A binder at this site on the DUF493 domain-containing protein from Oceanispirochaeta had to cover greasy and charged groups together. Exposed helical isoleucines lay close to acidic side chains and an arginine, with another aspartate on a neighbouring loop. The effects described here were all computed, by assessing the interface in predicted structures, and none was measured.

Target sequence: MKKNKIAYPCTWSFRAIGINKEDMIRDIKIIMASRKYELKDANKKGKYLSLNLSLWVHSEIERNGIFNTIKSCDSVTVVL

Starting binder, a 117-residue nanobody: QVQLQESGGGLVQPGGSLRLSCAASGSTSSIRVMGWYRQAPGKQRELVAAIFRRGYKVYADSVKGRFTISRDNAKNTVYLQMNSLKPEDTAVYYCTAYVLGSIDPYWGQGTQVTVSS

This is the structural model for those sequences.
């Protein structure tokens, strides 16, 4: 059985899915505060669209914290 | 249209406390995020704290553990409780409100906070 161990720090990507692009961009900017990040358009399916958020993360705790923060945005339906 | 009225700024000694208030009026049902930014002389405007409609709160690292944002939904008012104030907290504090579908917020006129001995 092969273990997949993530070496930190590293660049990690999240996918935020929602209905309104501008609302998601705004909310992501707010929750990132002073953190540097990259945000790119991704797929659109029906009324849903996704944004790929990439940033440098220093630990699994930080990665999971950012995941939960994205999940808490009013504009985000799903985060992967 | 949203109008924002700040209050509660002033002069305080290091280690002191202040509570800022921001009352929103107008088309307040469209507000999704309220928050506070600050700008010190010669520096860029920076986020201090924000509160989402669902109650999630965001803080700048420099104020975590010292500042608390809260919201009174019945009054459409947000508060910033600022404890353990330091000289580096000196700035004009601006209330913000983000509405549905907009990247840019509405801004209050700002209230001066000065932390000096």
């Amino acid at each position: 059985m092969k273990k997949n161990k993530i070496a930190y720090p590293c660049t990690w990507s999240f996918r935020a899915i929602g209905i309104n692009k501008e609302d998601m961009i705004r909310d992501i900017k707010i929750i990132m505060a002073s953190r540097k990040y990259e945000l790119k358009d991704a797929n659109k399916k029906g009324k849903y669209l996704s944004l790929n958020l990439s940033l440098w993360v220093h630990s699994e705790i930080e990665r999971n914290g950012i995941f939960n923060t994205i999940k808490s945005c009013d504009s985000v339906t799903v985060v992967l | 249209q949203v109008q924002l009225q700040e209050s509660g700024g002033g002069l305080v000694q290091p280690g002191g406390s202040l509570r800022l208030s921001c009352a929103a009026s107008g088309s307040t049902s469209s507000i999704r995020v309220m928050g506070w930014y600050r700008q010190a002389p010669g520096k860029q405007r920076e986020l201090v704290a924000a509160i989402f409609r669902r109650g999630y709160k965001v803080y700048a690292d420099s104020v975590k553990g010292r500042f608390t944002i809260s919201r009174d939904n019945a009054k459409n008012t947000v508060y910033l409780q600022m404890n353990s104030l330091k000289p580096e907290d000196t700035a004009v504090y601006y209330c913000t409100a983000y509405v549905l579908g907009s990247i840019d917020p509405y801004w209050g006129q700002g209230t001066q906070v000065t932390v000096s001995s």

Numbering runs sequentially along each chain rather than by an antibody scheme. At the start, the binder's Val33 (CDR1) and Leu47 (framework) rested against target Ile30. CDR2 reached from target Asp27, Ile30 and Ile31 across to Thr69 and Ser72 through Asp74, while CDR3 lay along target Glu22, Asp23, Arg26 and Ile30. Each round made one mutation in the baseline, the best binder up to that point.

Round 1 made Val58→Phe in CDR2, and the model expected improved binding. Valine had touched only target Ile31, whereas the ring reached Thr69 as well. Elsewhere, binder Phe52 lost its contact with Ile31, and binder Tyr56 lost its hydrogen bond to Thr69. Broader nonpolar coverage apparently outweighed those losses, and Phe58 entered the baseline.

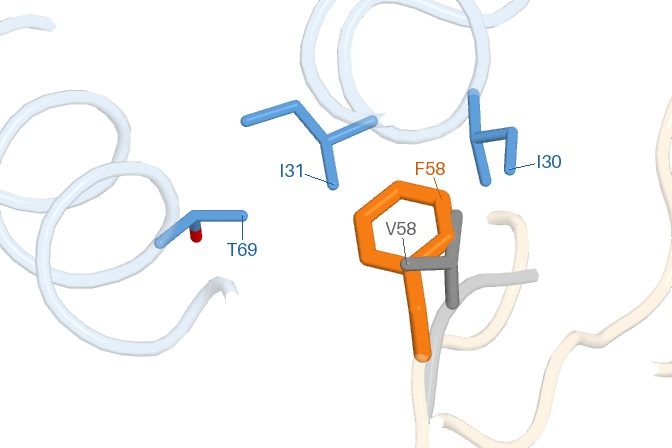
Val58→Phe beside target Ile30, Ile31 and Thr69, with the old side chain gray, the new one orange and target residues blue. Throughout, dashed lines are the polar contacts of just the one model drawn; some don't hold up in repeat predictions, and the text doesn't count them.

In round 2, Val99→Arg in CDR3 was predicted to be beneficial. Both residues made a backbone hydrogen bond to target Arg26, and the arginine side chain found no partner of its own, so the contacts did not explain the gain. Arg99 was carried forward.

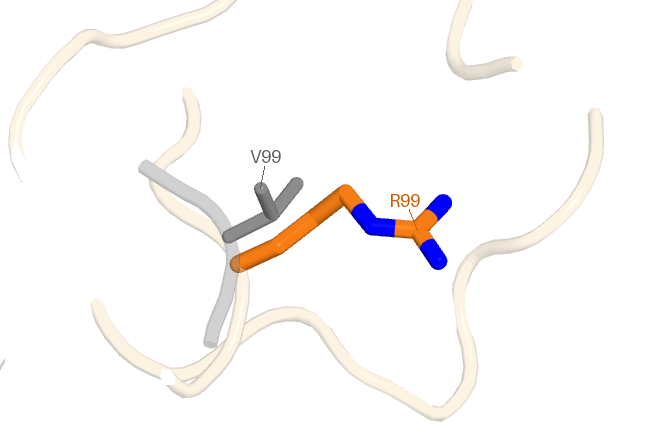
Val99→Arg, with no target residue near enough to be drawn.

Round 3 looked at Tyr98→Ser in CDR3, and the predicted call was greatly reduced binding. The tyrosine had lain against target Arg26 and Ile30, and without it the model could not place the binder reliably. An aromatic face can cover both an arginine and an aliphatic side chain, and serine was probably far too small for that job. Tyr98 stayed.

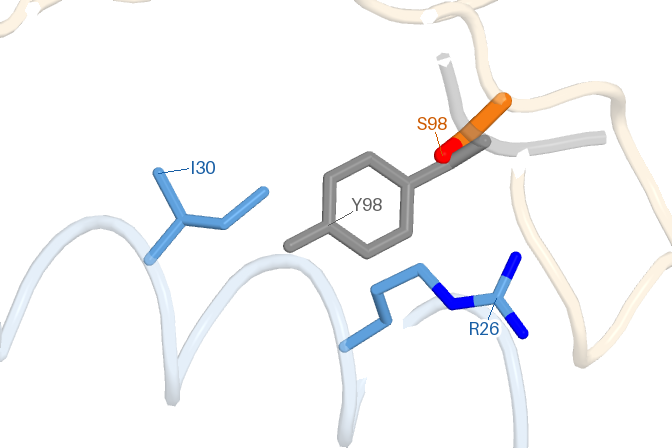
Tyr98→Ser with target Arg26 and Ile30.

Compared with the baseline, Ser102→Asp in CDR3 produced much looser predicted binding in round 4. The serine had only grazed target Asp23 and Arg26, yet the variant had no dependable binding orientation. A likely cause was the added negative charge near the target's acidic Glu22 and Asp23. The mutation was dropped.

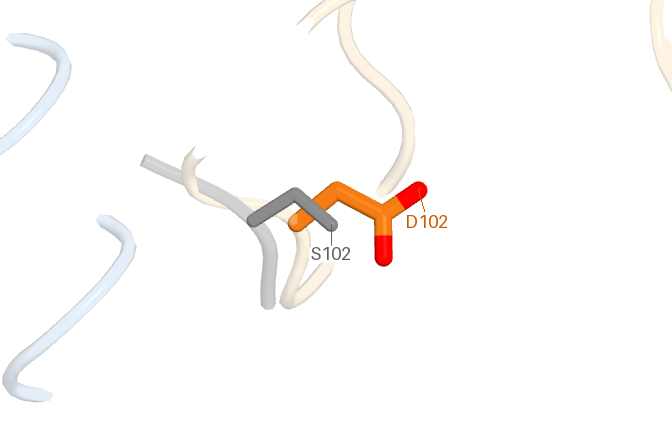
Ser102→Asp, with no target residue within drawing range.

Against the baseline, round 5's Arg54→Ser variant in CDR2 won on predicted affinity. Arginine had packed against target Asp74, forming a salt bridge and backbone hydrogen bonds with it. Serine gave up the packing and salt bridge, but kept a hydrogen bond from its backbone and added one from its hydroxyl to Asp74. A short donor may have held the aspartate at less cost than a long, flexible, well-solvated arginine. Ser54 joined Phe58 and Arg99 in the baseline.

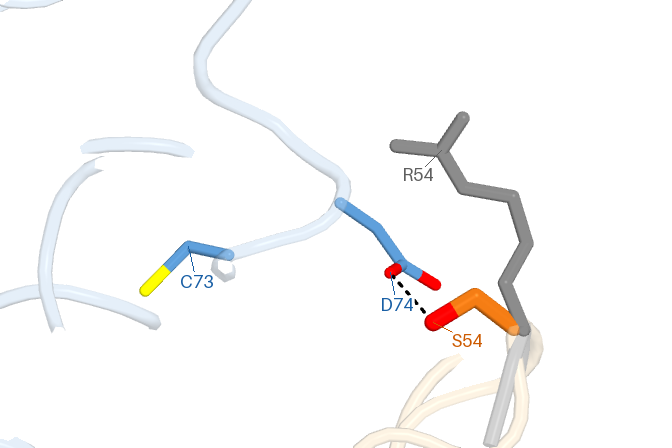
Arg54→Ser next to target Cys73 and Asp74.

Given Phe58→Tyr in round 6, the model expected diminished binding. Phenylalanine had by then been packing against target Ile30, Ile31 and Thr69. Tyrosine gained a hydrogen bond to the Ile31 backbone and kept the Ile31 and Thr69 contacts, but lost Ile30. The new bond seemingly did not pay for the lost packing and for bringing a hydroxyl into a greasy patch, and Phe58 remained.

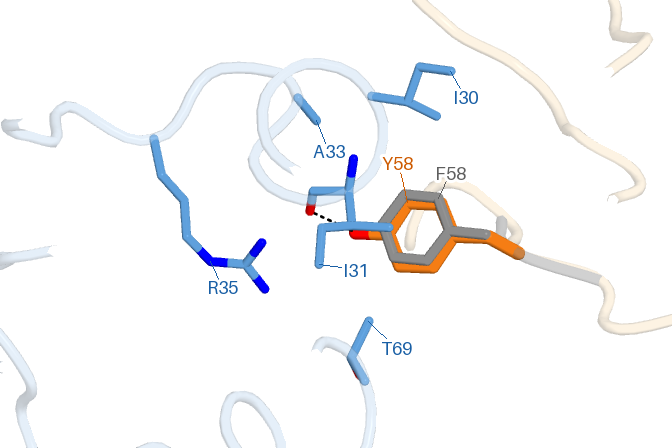
Phe58→Tyr among target Ile30, Ile31, Ala33, Arg35 and Thr69.

Applied in round 7, Tyr98→Ile was predicted to be highly detrimental. The ring's packing on target Arg26 and Ile30 gave way to a complex whose arrangement the model could not settle. Hydrophobicity alone appeared insufficient, perhaps because a short, branched side chain could not span both residues. The baseline kept its tyrosine.

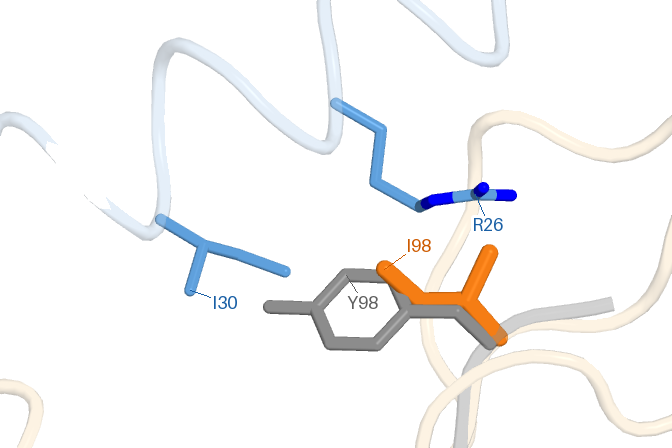
Tyr98→Ile, overlaid on the earlier design's pose, with target Arg26 and Ile30.

Round 8 examined Arg53→Trp in CDR2, which was predicted to do little to binding. Either residue hydrogen-bonded to target Asp74 through the binder's backbone. That would explain why exchanging a positive charge for a bulky ring mattered so little. Arg53 was retained.

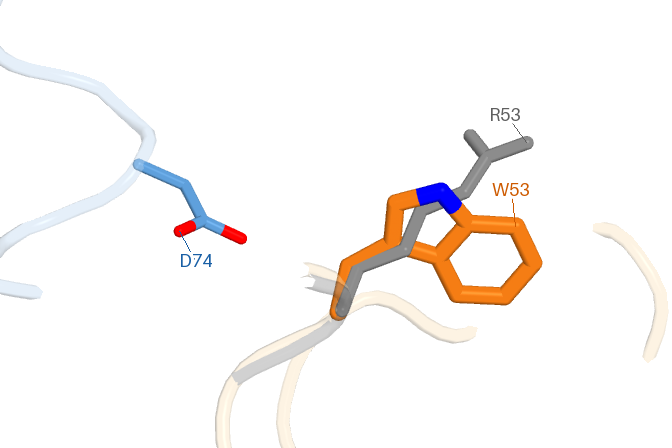
Arg53→Trp beside target Asp74.

Leu100→Tyr in CDR3, tested in round 9, gave looser predicted binding than the baseline. Leucine had brushed target Asp23 and Arg26, while tyrosine brushed only Asp23. Such faint contacts were a thin explanation, though leucine may have fitted the loop or the edge of the interface better. The mutation was set aside.

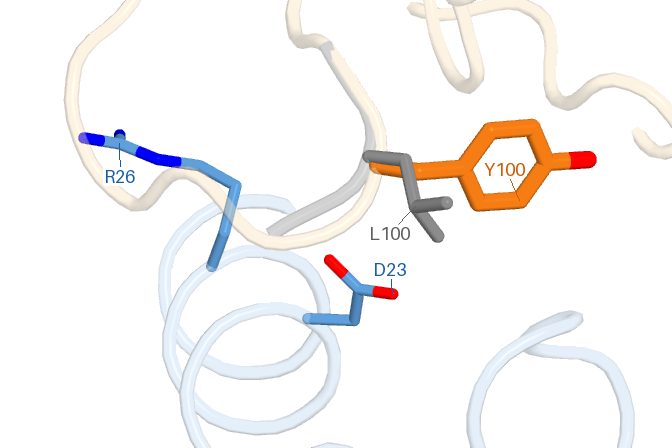
Leu100→Tyr near target Asp23 and Arg26.

In round 10, the Gly55→Ile variant in CDR2 lost heavily on predicted affinity. Neither residue made lasting contact with the target, so the cause was probably indirect. Glycine permits turn conformations that a β-branched residue resists, and this one sat between binder Ser54 and Tyr56, both of which met the target. Gly55 stayed.

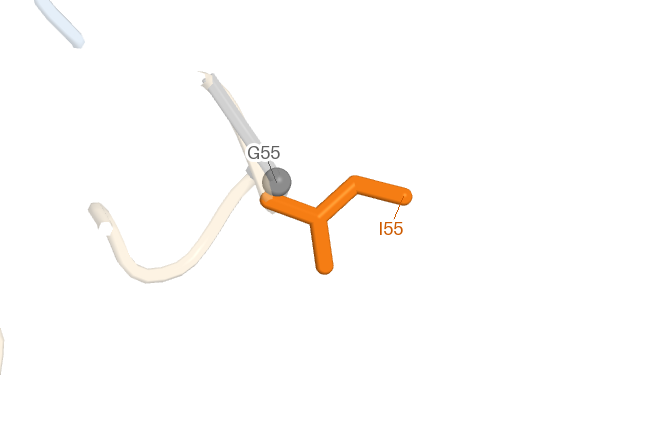
Gly55→Ile, with no target residue close enough to show.

With Ser102→Asn in round 11, the model expected essentially unaltered binding. Serine had made glancing contact with target Glu22, Asp23 and Arg26, and asparagine kept the latter two. Asparagine is about the size of aspartate but neutral, which supported charge as the trouble in round 4. The baseline did not change.

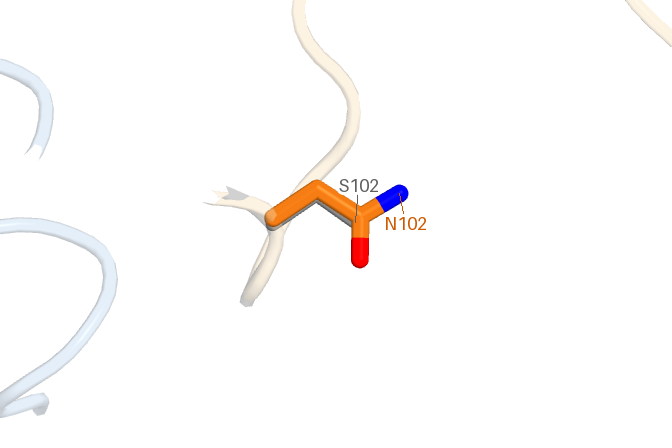
Ser102→Asn, with no target residue near enough to appear.

Round 12's Phe52→Ile, in CDR2, was predicted to be very harmful to binding. The ring had packed against target Asp27, Cys73 and Asp74, linking the helix to the neighbouring loop. With isoleucine, no trustworthy binding mode emerged, which suggested that the gap needed a broad, flat side chain. Phe52 was kept.

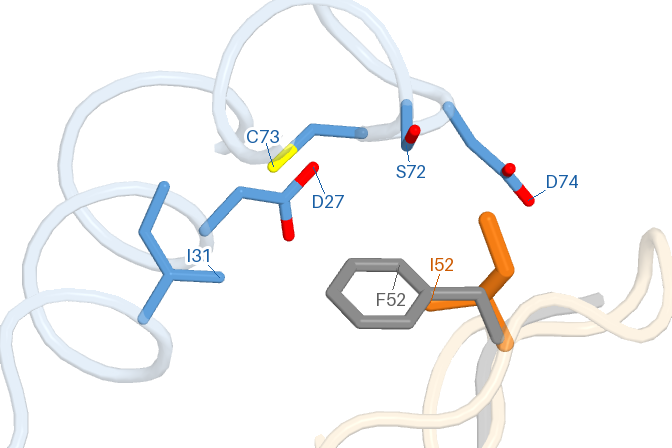
Phe52→Ile, overlaid on the earlier design's pose, with target Asp27, Ile31, Ser72, Cys73 and Asp74.

Round 13 looked at Tyr98→Trp, and the predicted call was about the same binding. Tryptophan preserved the packing on target Arg26 and Ile30, and binder Leu47 picked up a contact with target Ala33. Set beside serine and isoleucine, this pointed to a large aromatic face as the requirement, with the tyrosine hydroxyl dispensable. Tyr98 stayed in the baseline.

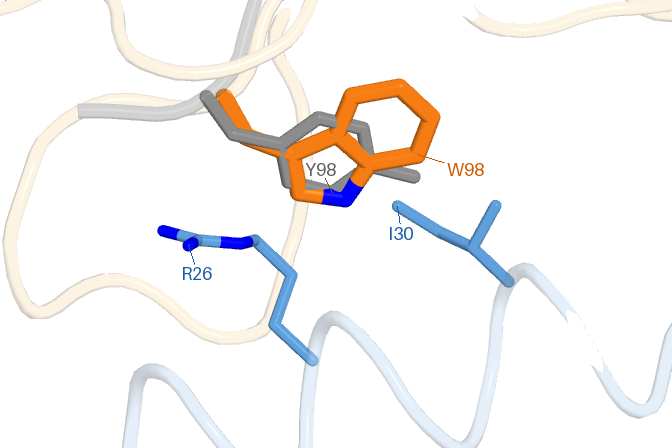
Tyr98→Trp against target Arg26 and Ile30.

Relative to the baseline, Leu100→Met produced far looser predicted binding in round 14. Like tyrosine, methionine kept a slight contact with target Asp23 and lost the one with Arg26. Both results hinted that leucine's compact, branched shape mattered, but the contacts did not account for so large a drop. Leu100 remained.

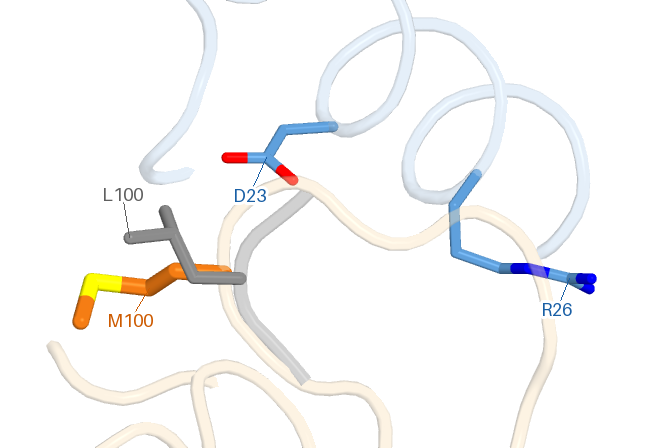
Leu100→Met near target Asp23 and Arg26.

The Arg99→Pro variant of round 15 roughly tied with the baseline on predicted affinity. The backbone hydrogen bond to target Arg26 survived, presumably through the carbonyl, since proline has no amide hydrogen. Because uncharged proline did as well as arginine, positive charge was unlikely to be the whole reason for round 2's gain. Arg99 was left in place.

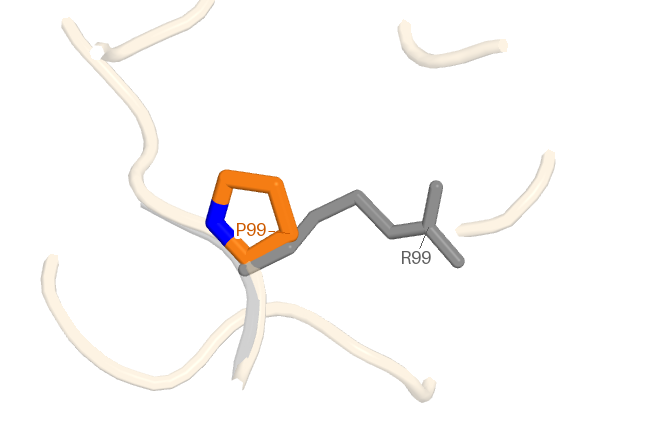
Arg99→Pro, with no target residue close enough to be drawn.

Given Phe52→Arg in round 16, the model expected sharply diminished binding. Arginine might in principle have paired with target Asp27 or Asp74, but the ring's packing on those residues and Cys73 was replaced by no credible complex. Complementary charge apparently could not stand in for a rigid nonpolar surface, and the mutation was discarded.

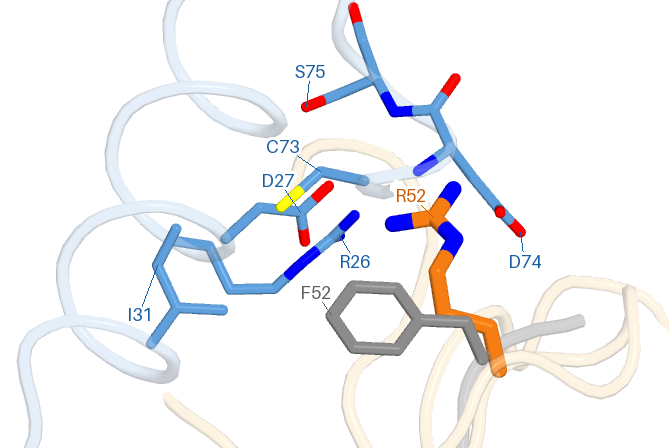
Phe52→Arg, overlaid on the earlier design's pose, with target Arg26, Asp27, Ile31, Cys73, Asp74 and Ser75.

In round 17, Phe52→Ala was predicted to be severely detrimental. Cutting the ring back to a methyl group removed the side chain that had met target Asp27, Cys73 and Asp74, and the binder's placement became uncertain. Alanine was unlikely to clash, so loss of the ring itself was the simplest reading of all three substitutions here. Phe52 stayed.

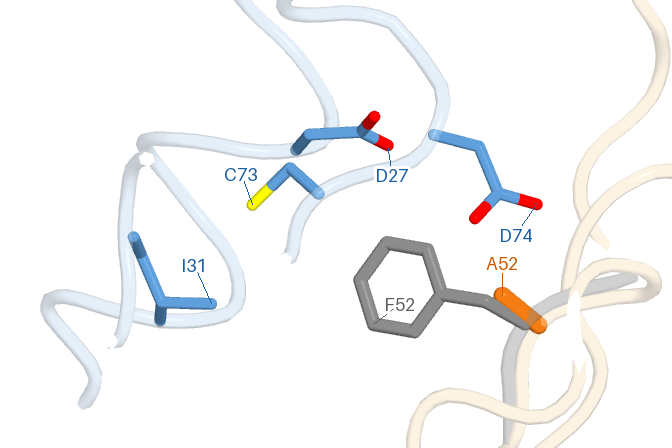
Phe52→Ala, overlaid on the earlier design's pose, with target Asp27, Ile31, Cys73 and Asp74.

Round 18 revisited Tyr98→Ser, now with Ser54 in the baseline, and the predicted call was again greatly reduced binding. Once the ring no longer covered target Arg26 and Ile30, the model found no reliable way to seat the binder. The gain in CDR2 evidently did not compensate, and Tyr98 was retained.

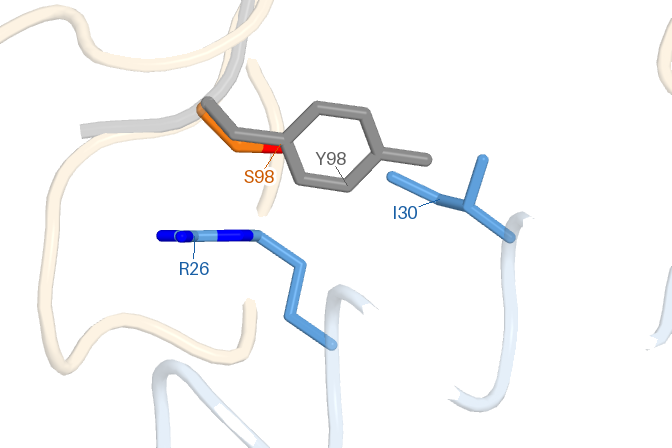
Tyr98→Ser, overlaid on the earlier design's pose, with target Arg26 and Ile30.

The best design overall carried Arg54→Ser, Val58→Phe and Val99→Arg. Its predicted binding was far better than that of the starting binder, and its interface was modelled with confidence.

Final binder: QVQLQESGGGLVQPGGSLRLSCAASGSTSSIRVMGWYRQAPGKQRELVAAIFRSGYKFYADSVKGRFTISRDNAKNTVYLQMNSLKPEDTAVYYCTAYRLGSIDPYWGQGTQVTVSS

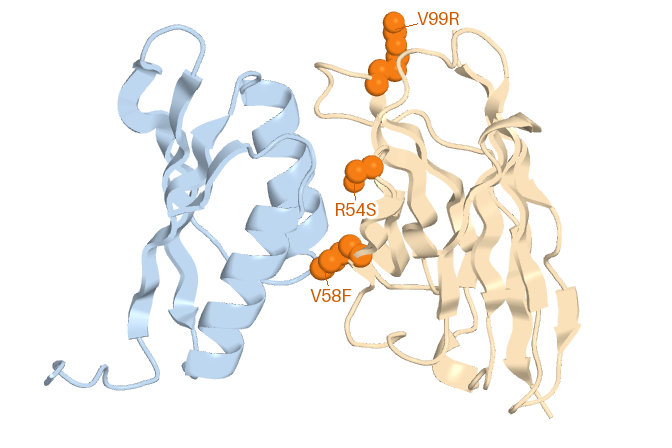
The whole final complex, with the target pale blue, the binder pale orange and the side chains that differ from the start as orange spheres.

The predictions favored an interface carried by three aromatic binder residues. These were Phe52 against target Asp27, Cys73 and Asp74, Tyr or Trp at 98 across target Arg26 and Ile30, and Phe58 over target Ile30, Ile31 and Thr69. At target Asp74, they preferred a small hydrogen-bond donor at binder position 54 to a salt-bridging arginine. Binder positions 53 and 99 bonded through their backbones and accepted very different side chains, although Arg or Pro looked preferable to Val at 99.

The predictions also favored keeping the binder's Gly55 and Leu100, despite their scant contact with the target, and a small neutral polar residue at 102. They argued against non-aromatic replacements at 52 or 98, a hydroxyl on the ring at 58, and a negative charge at 102, near the target's acidic helix.